The target is 4a-hydroxytetrahydrobiopterin dehydratase from Synechococcales.

Target sequence: MEQPWTKRQRPDRLERRIEFADYESTRLFLERLNELSEQHQRYPDISFGRTYVNLTLRAEPDDNPLGDAEFSFATAVDALGN

Starting nanobody, numbered sequentially along the chain: EVQLVESGGGVVQPGRSLRLSCAASGFSVSNNGFHWVRQAPGKGLEWIGYISSEGLTLYNPSLKSLVTISRDDSTNTLYLQMNSLRAEDTAIYYCAKSSSSTFNLYNLNYLDYWGKGTLVTVSS

In silico complex, binder last:
């Protein structure tokens, strides 16, 4: 894992930053992430630039603790980078 | 005071192309990213795509072969080019922005500013 997920509190969430060599790679990742979100019905908050993506995963609803669904999605996201 | 106004909608025949405009007023489009979203009759909102302040584009995968988003910061305007229009593309088309750079593609509640929309009807 190049950059693992960071667990945060208030609220409980997972955060990840992923860096890319160029915009084409960044854009392709974001397109694949969109498809993955549909498959898992999990929708991270996204911030991106030309060569990076920042992701935040929260429990749904927000007041729940992080659970297996969030961790499974995070693992699937990690697989996109390979 | 901050306004987004879409234009260019109307009735078009299937297979034709159409370019929609989104004119911004009360603020500069510079340093802002924008989304295009549509709503077909009786349906929910469907995200079309996004353009960043730097001109980076991201599209709904189901639509990316049919649409192109562009911006002209000198005229404070965003554009949506649509090609090979089909009856299913009949919808009200909106441009929208958020005050935050963070977005969620399937929950559009983060979009704070919306235009009034422009109706596109694709009918033979």

All structures and binding outcomes here were computed, and none was measured.

The first variant was T102Y, in the nanobody's CDR3, where the threonine rested against the target's Asp45. Predicted binding stayed about the same, and the change was not kept. The tyrosine retained Asp45 and also reached the target's Ile46, Ser47 and Asn54, while the binder's Asn104 gained a hydrogen bond to Asp45. Touching more of the target was evidently not enough by itself.

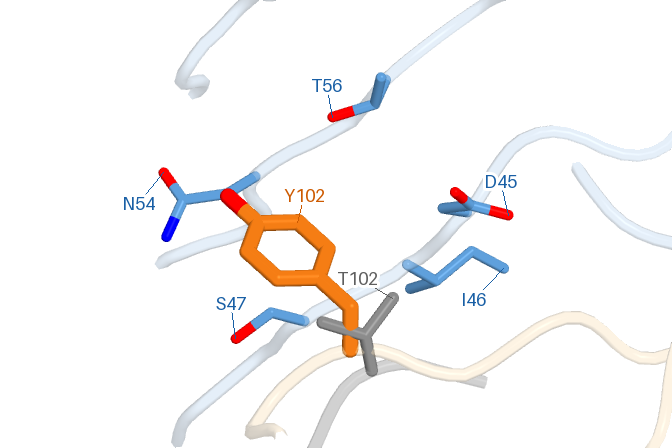
T102Y beside target Asp45, Ile46, Ser47, Asn54 and Thr56, with the old side chain gray, the new one orange and the target's residues blue. Only one of the repeated predictions is pictured each time, with dashes for its possible hydrogen bonds; the text counts only contacts that most of the models share.

Y106M replaced a CDR3 tyrosine that lay across the target's helix residues Asn34, Ser37 and Glu38 and its loop residue Tyr43. This variant also came out level with the start in the prediction and was set aside. Methionine touched only Tyr43, which suggests that the ring's contacts with the helix had added little.

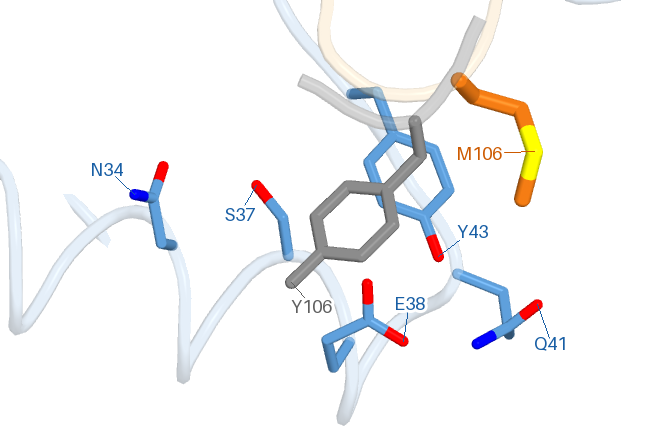
Y106M with target Asn34, Ser37, Glu38, Gln41 and Tyr43.

Next door, L105K changed a leucine that sat against the target's Asn34. The variant was a poorer predicted binder than the start. It could not be placed reliably on the target, so the lysine's contacts are unknown. A plausible cost is having to strip water from a charged group in a spot that had held a nonpolar one.

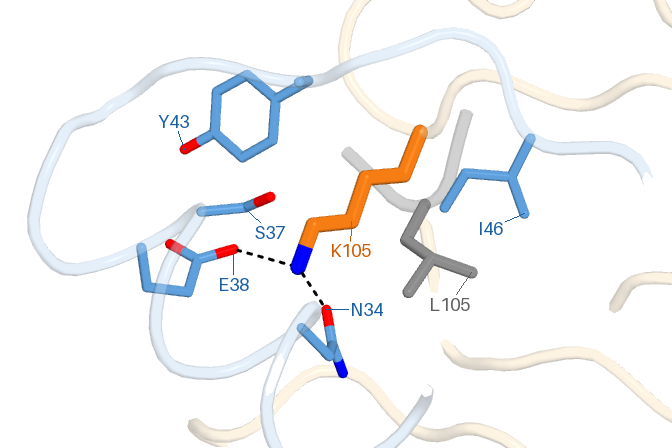
L105K with target Asn34, Ser37, Glu38, Tyr43 and Ile46.

In CDR2, Y50P exchanged a tyrosine that leaned on the target's Phe48. It underperformed the start in silico and gave no dependable model of the complex. Proline cannot supply an aromatic contact, and because it lacks a backbone NH and restricts the chain, it may also have distorted the strand leading into the CDR2 loop.

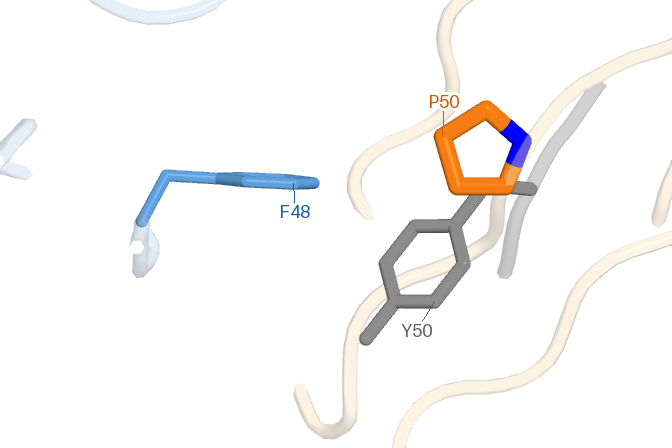
Y50P with target Phe48.

F103Y + N104D altered two CDR3 neighbours. Phe103 made a backbone-to-backbone hydrogen bond with the target's Ile46 and touched its Phe48, while Asn104 lay against the target's Tyr43 and hydrogen bonded to that residue's backbone. The pair was predicted to bind more weakly than the start, with no clear bound arrangement. The added hydroxyl may have been awkward to bury, or aspartate may have failed to replace the amide as a hydrogen bond donor. This variant cannot separate the two effects.

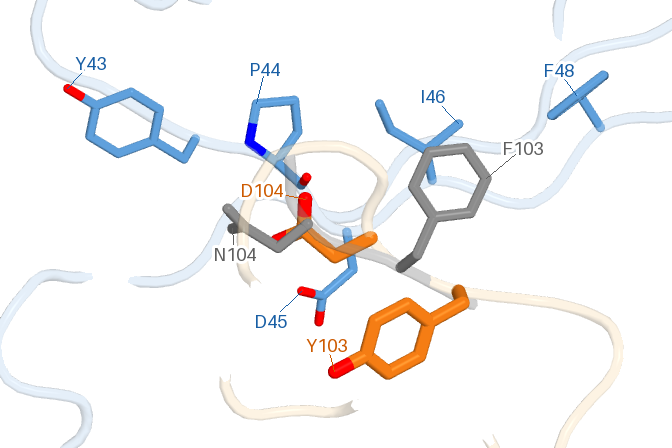
F103Y + N104D laid onto the earlier design's pose, with target Tyr43, Pro44, Asp45, Ile46 and Phe48.

L105M returned to the CDR3 leucine beside the target's Asn34. It came out ahead in the prediction and became the best design so far, so the following variants carried it. Methionine kept the Asn34 contact and added the target's Tyr43. Its longer, flexible side chain probably spans the space between helix and loop better than leucine does, without the charge that lysine brought.

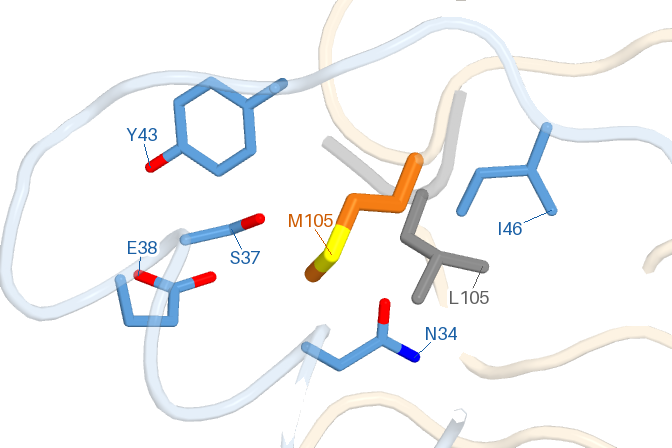
L105M with target Asn34, Ser37, Glu38, Tyr43 and Ile46.

On this background, N104I replaced an asparagine that touched the target's Tyr43 and hydrogen bonded to Asp45 and to the backbone of Tyr43 and Pro44. The variant was predicted to bind far more weakly than the best design so far, and its position on the target was uncertain. Isoleucine is similar in size, but its side chain cannot form hydrogen bonds, so it would likely leave those polar target groups without a partner.

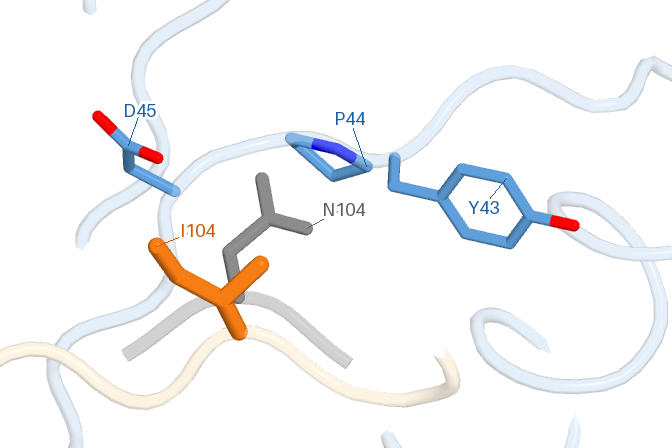
N104I with target Tyr43, Pro44 and Asp45.

F103D changed the CDR3 phenylalanine, which now nestled against both Ile46 and Phe48 of the target and still paired with the Ile46 backbone. This was a much poorer predicted binder, for which no trustworthy complex emerged. Aspartate removes the ring and would put a negative charge against a hydrophobic strand, close to the target's own Asp45. Any of these could have contributed.

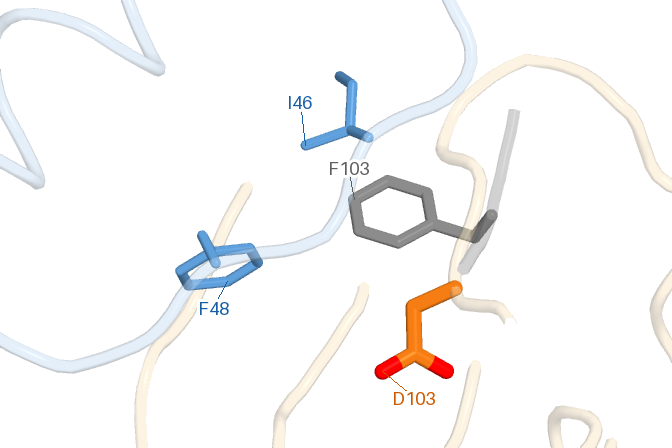
F103D laid onto the earlier design's pose, with target Ile46 and Phe48.

N104S put serine in place of the asparagine that bonded to the target's Tyr43, Pro44 and Asp45. It came out behind the best design so far in the prediction, without a reliable structure to inspect. Serine can hydrogen bond, but its short side chain probably cannot reach several partners as the amide did.

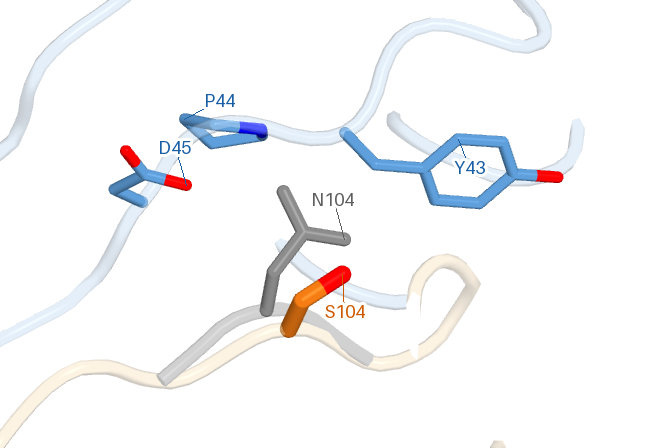
N104S laid onto the earlier design's pose, with target Tyr43, Pro44 and Asp45.

Back in CDR2, L56M swapped a leucine that contacted the target's Tyr23, Gly49 and Arg50. Predicted binding was essentially unchanged, so leucine stayed. Methionine held on to Tyr23 and traded the two loop residues for the target's Phe48, while the binder's Glu54 settled against Arg50. It looks like an even exchange of packing.

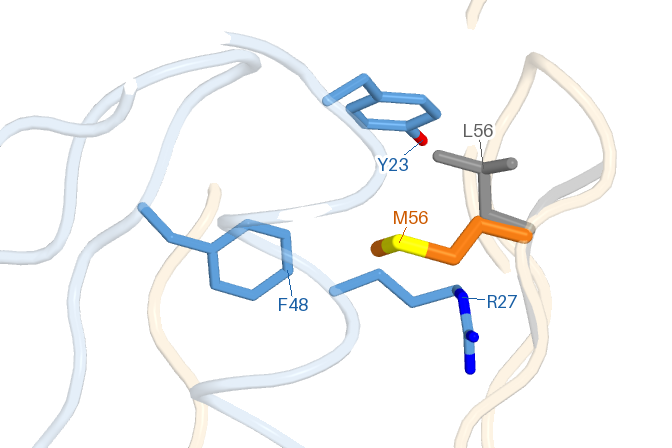
L56M with target Tyr23, Arg27 and Phe48, the old binder laid onto the new pose.

N104G took away the CDR3 side chain that engaged the target's Tyr43, Pro44 and Asp45. The variant underperformed the best design so far by a wide margin in silico, and no binding mode could be assigned with confidence. Glycine loses the amide's hydrogen bonds and may loosen the loop as well. Serine's smaller setback, next to glycine and isoleucine, fits the idea that a polar side chain preserves part of asparagine's role.

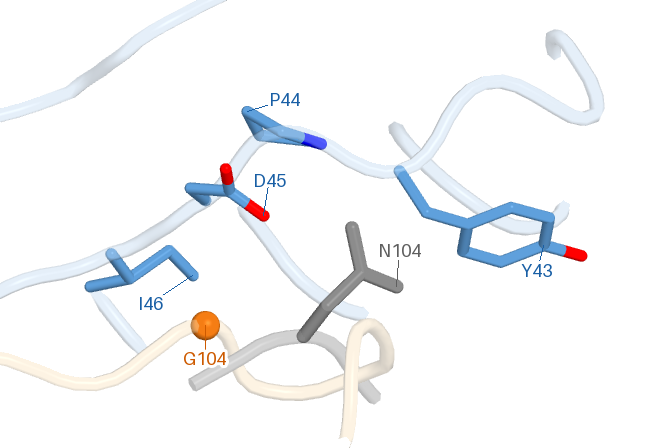
N104G with target Tyr43, Pro44, Asp45 and Ile46.

F103P + Y106N replaced two CDR3 rings: Phe103, which engaged the target's Ile46 and Phe48, and Tyr106, which in this design touched only the target's Tyr43. The prediction put the variant far behind and left its placement unresolved. Proline is a reasonable suspect, since it removes the ring and could disrupt the backbone pairing with Ile46, but neither change was tested alone.

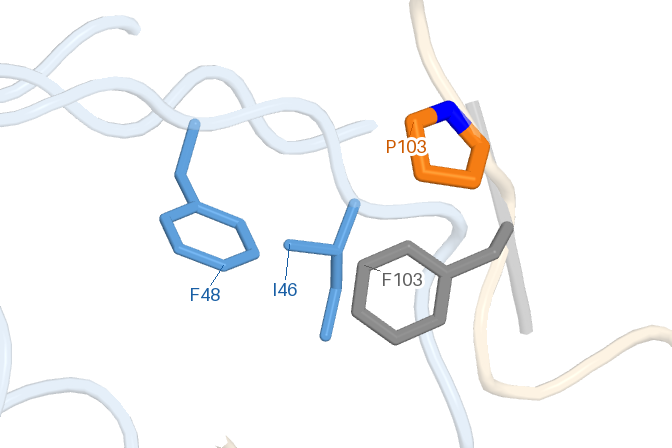
The F103P change laid onto the earlier design's pose, with target Ile46 and Phe48.

L58Q changed a CDR2 leucine that met Leu30 on the target's helix. The variant performed about as well in silico as the best design so far and was not carried forward. Glutamine still touched Leu30 and also reached the target's Phe48. Its methylene groups may provide enough packing for this position to tolerate a polar tip.

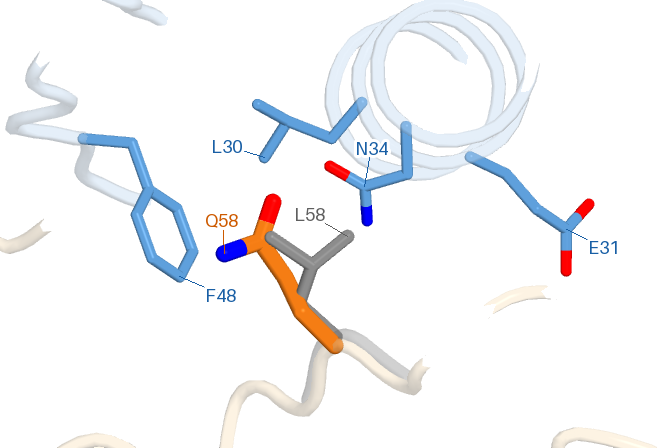
L58Q with target Leu30, Glu31, Asn34 and Phe48.

Y50P + F103N changed two binder aromatics that both contacted the target's Phe48, with Phe103 also holding Ile46. Binding was predicted to be much weaker, and the modelled complex was too uncertain to read. The drop was larger than Y50P alone had caused in the starting design, which is consistent with both rings mattering, although the backgrounds differed.

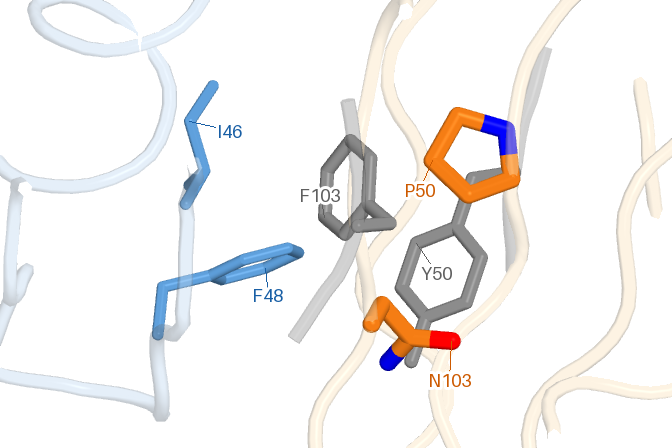
Y50P + F103N laid onto the earlier design's pose, with target Ile46 and Phe48.

E54F replaced a CDR2 glutamate that only grazed the target's Arg50. This variant was predicted to bind more tightly and became the best design so far, now carrying E54F + L105M. The phenylalanine lay against the target's Tyr23, Phe48, Gly49 and Arg50. Around it, the binder's Ser52 and Leu58 gained contact with Phe48, and its Leu56 reached the target's Leu30. The ring probably covered an aromatic patch that glutamate had left unused, which seems to have been worth more than a loose attraction to Arg50.

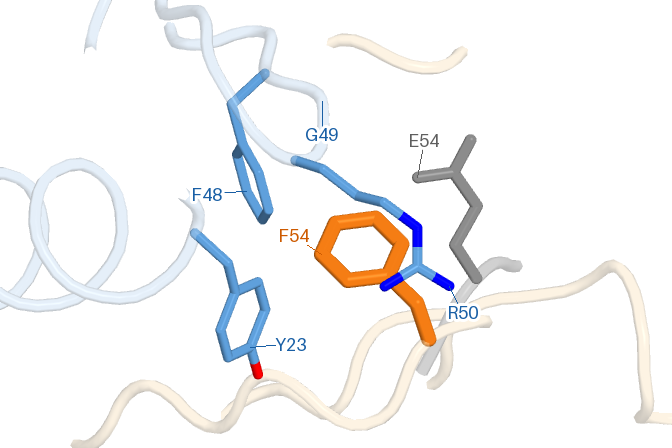
E54F with target Tyr23, Phe48, Gly49 and Arg50.

L56V changed a CDR2 leucine that by now touched the target's Tyr23, Arg27, Leu30 and Phe48 and made a hydrogen bond from its backbone to Tyr23. The result was a far poorer predicted binder. Valine still met Tyr23 and Phe48, but lost Arg27, Leu30 and the hydrogen bond. Being shorter and branched close to the backbone, it probably could not reach as far along the helix and may have shifted the loop.

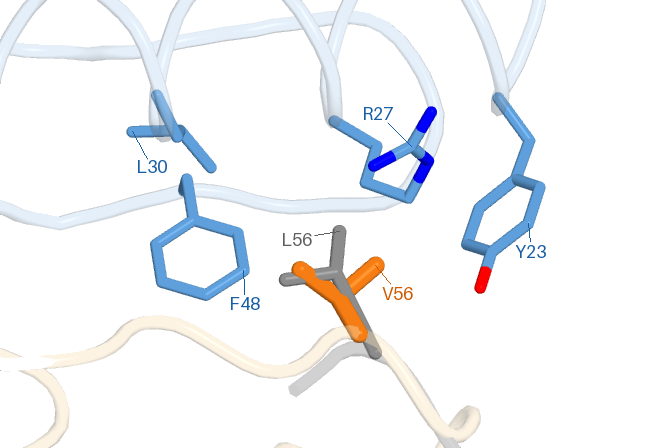
L56V with target Tyr23, Arg27, Leu30 and Phe48.

L56M + Y106R changed that same leucine, with its contacts around the target's Tyr23, together with the CDR3 tyrosine resting on the target's Tyr43. The pair outperformed the best design so far in silico, and both changes were kept. Met56 preserved the backbone hydrogen bond and touched the target's Tyr23, Thr26, Arg27 and Phe48. Arg106 stayed against Tyr43 and formed a salt bridge with the target's Glu60, while the backbone of the binder's Tyr59 gained a hydrogen bond to the target's Asn34. The benefit could have come from either change or from both.

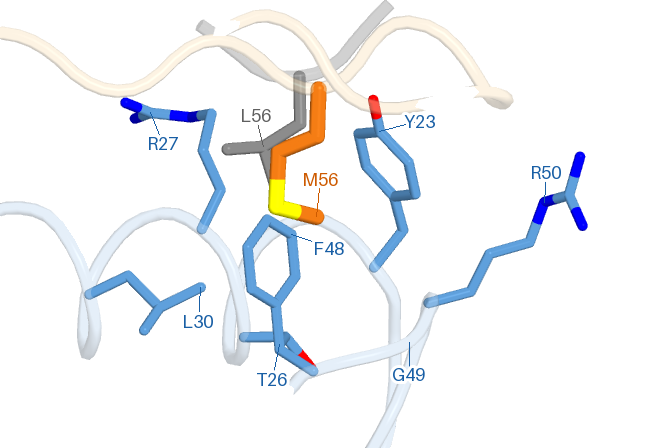
The L56M change with target Tyr23, Thr26, Arg27, Leu30, Phe48, Gly49 and Arg50.

R106H then replaced the arginine that contacted the target's Tyr43 and Glu60. The prediction showed little difference, and arginine was retained. Histidine kept the Tyr43 contact without the salt bridge, so that charge pair was probably not essential to the preceding gain.

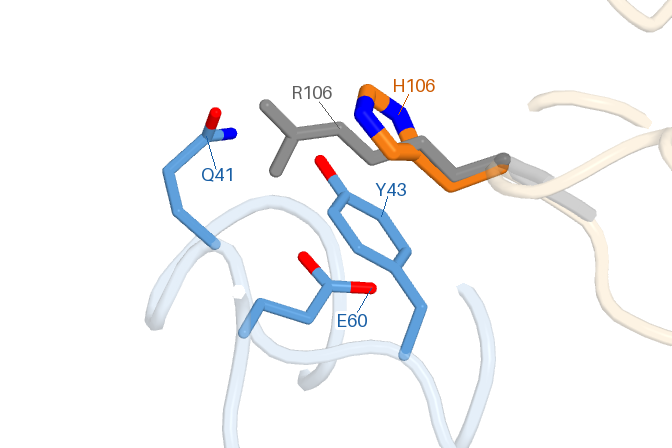
R106H with target Gln41, Tyr43 and Glu60.

The best design overall carried E54F + L56M + L105M + Y106R. It was a far better predicted binder than the start, and its interface was modelled with confidence.

Final sequence: EVQLVESGGGVVQPGRSLRLSCAASGFSVSNNGFHWVRQAPGKGLEWIGYISSFGMTLYNPSLKSLVTISRDDSTNTLYLQMNSLRAEDTAIYYCAKSSSSTFNMRNLNYLDYWGKGTLVTVSS

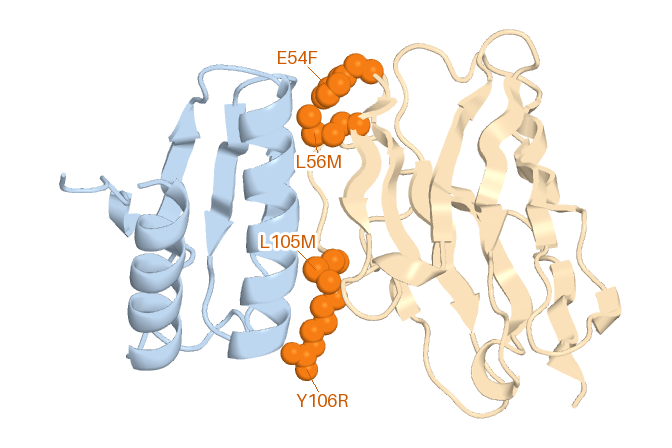
The whole final complex, with the target pale blue, the binder pale orange and the side chains that differ from the start as orange spheres.

For this target, the predictions favor a CDR2 that covers the target's Phe48 and Tyr23 with large, mostly nonpolar side chains. That means aromatic rings at binder positions 50 and 54, and methionine or leucine at 56. In CDR3 they favor Phe103, pairing with the target's strand at Ile46, and Asn104, whose amide bonds to the stretch from Tyr43 to Asp45. Position 105 did best with a flexible, uncharged methionine between the target's Asn34 and Tyr43. The binder's framework residues Pro61 and Lys64 also met the target's helix, the lysine pairing with Glu31 and Glu35, but neither was varied.

Binder positions 58, 102 and 106 were more forgiving, and extra contacts there did not reliably improve predicted binding. The predictions argue against replacing Asn104, putting aspartate at 103 or lysine at 105, shortening 56 to valine, and placing proline at 50. Every variant that gave up Phe103, alone or alongside another change, also came out behind in the prediction.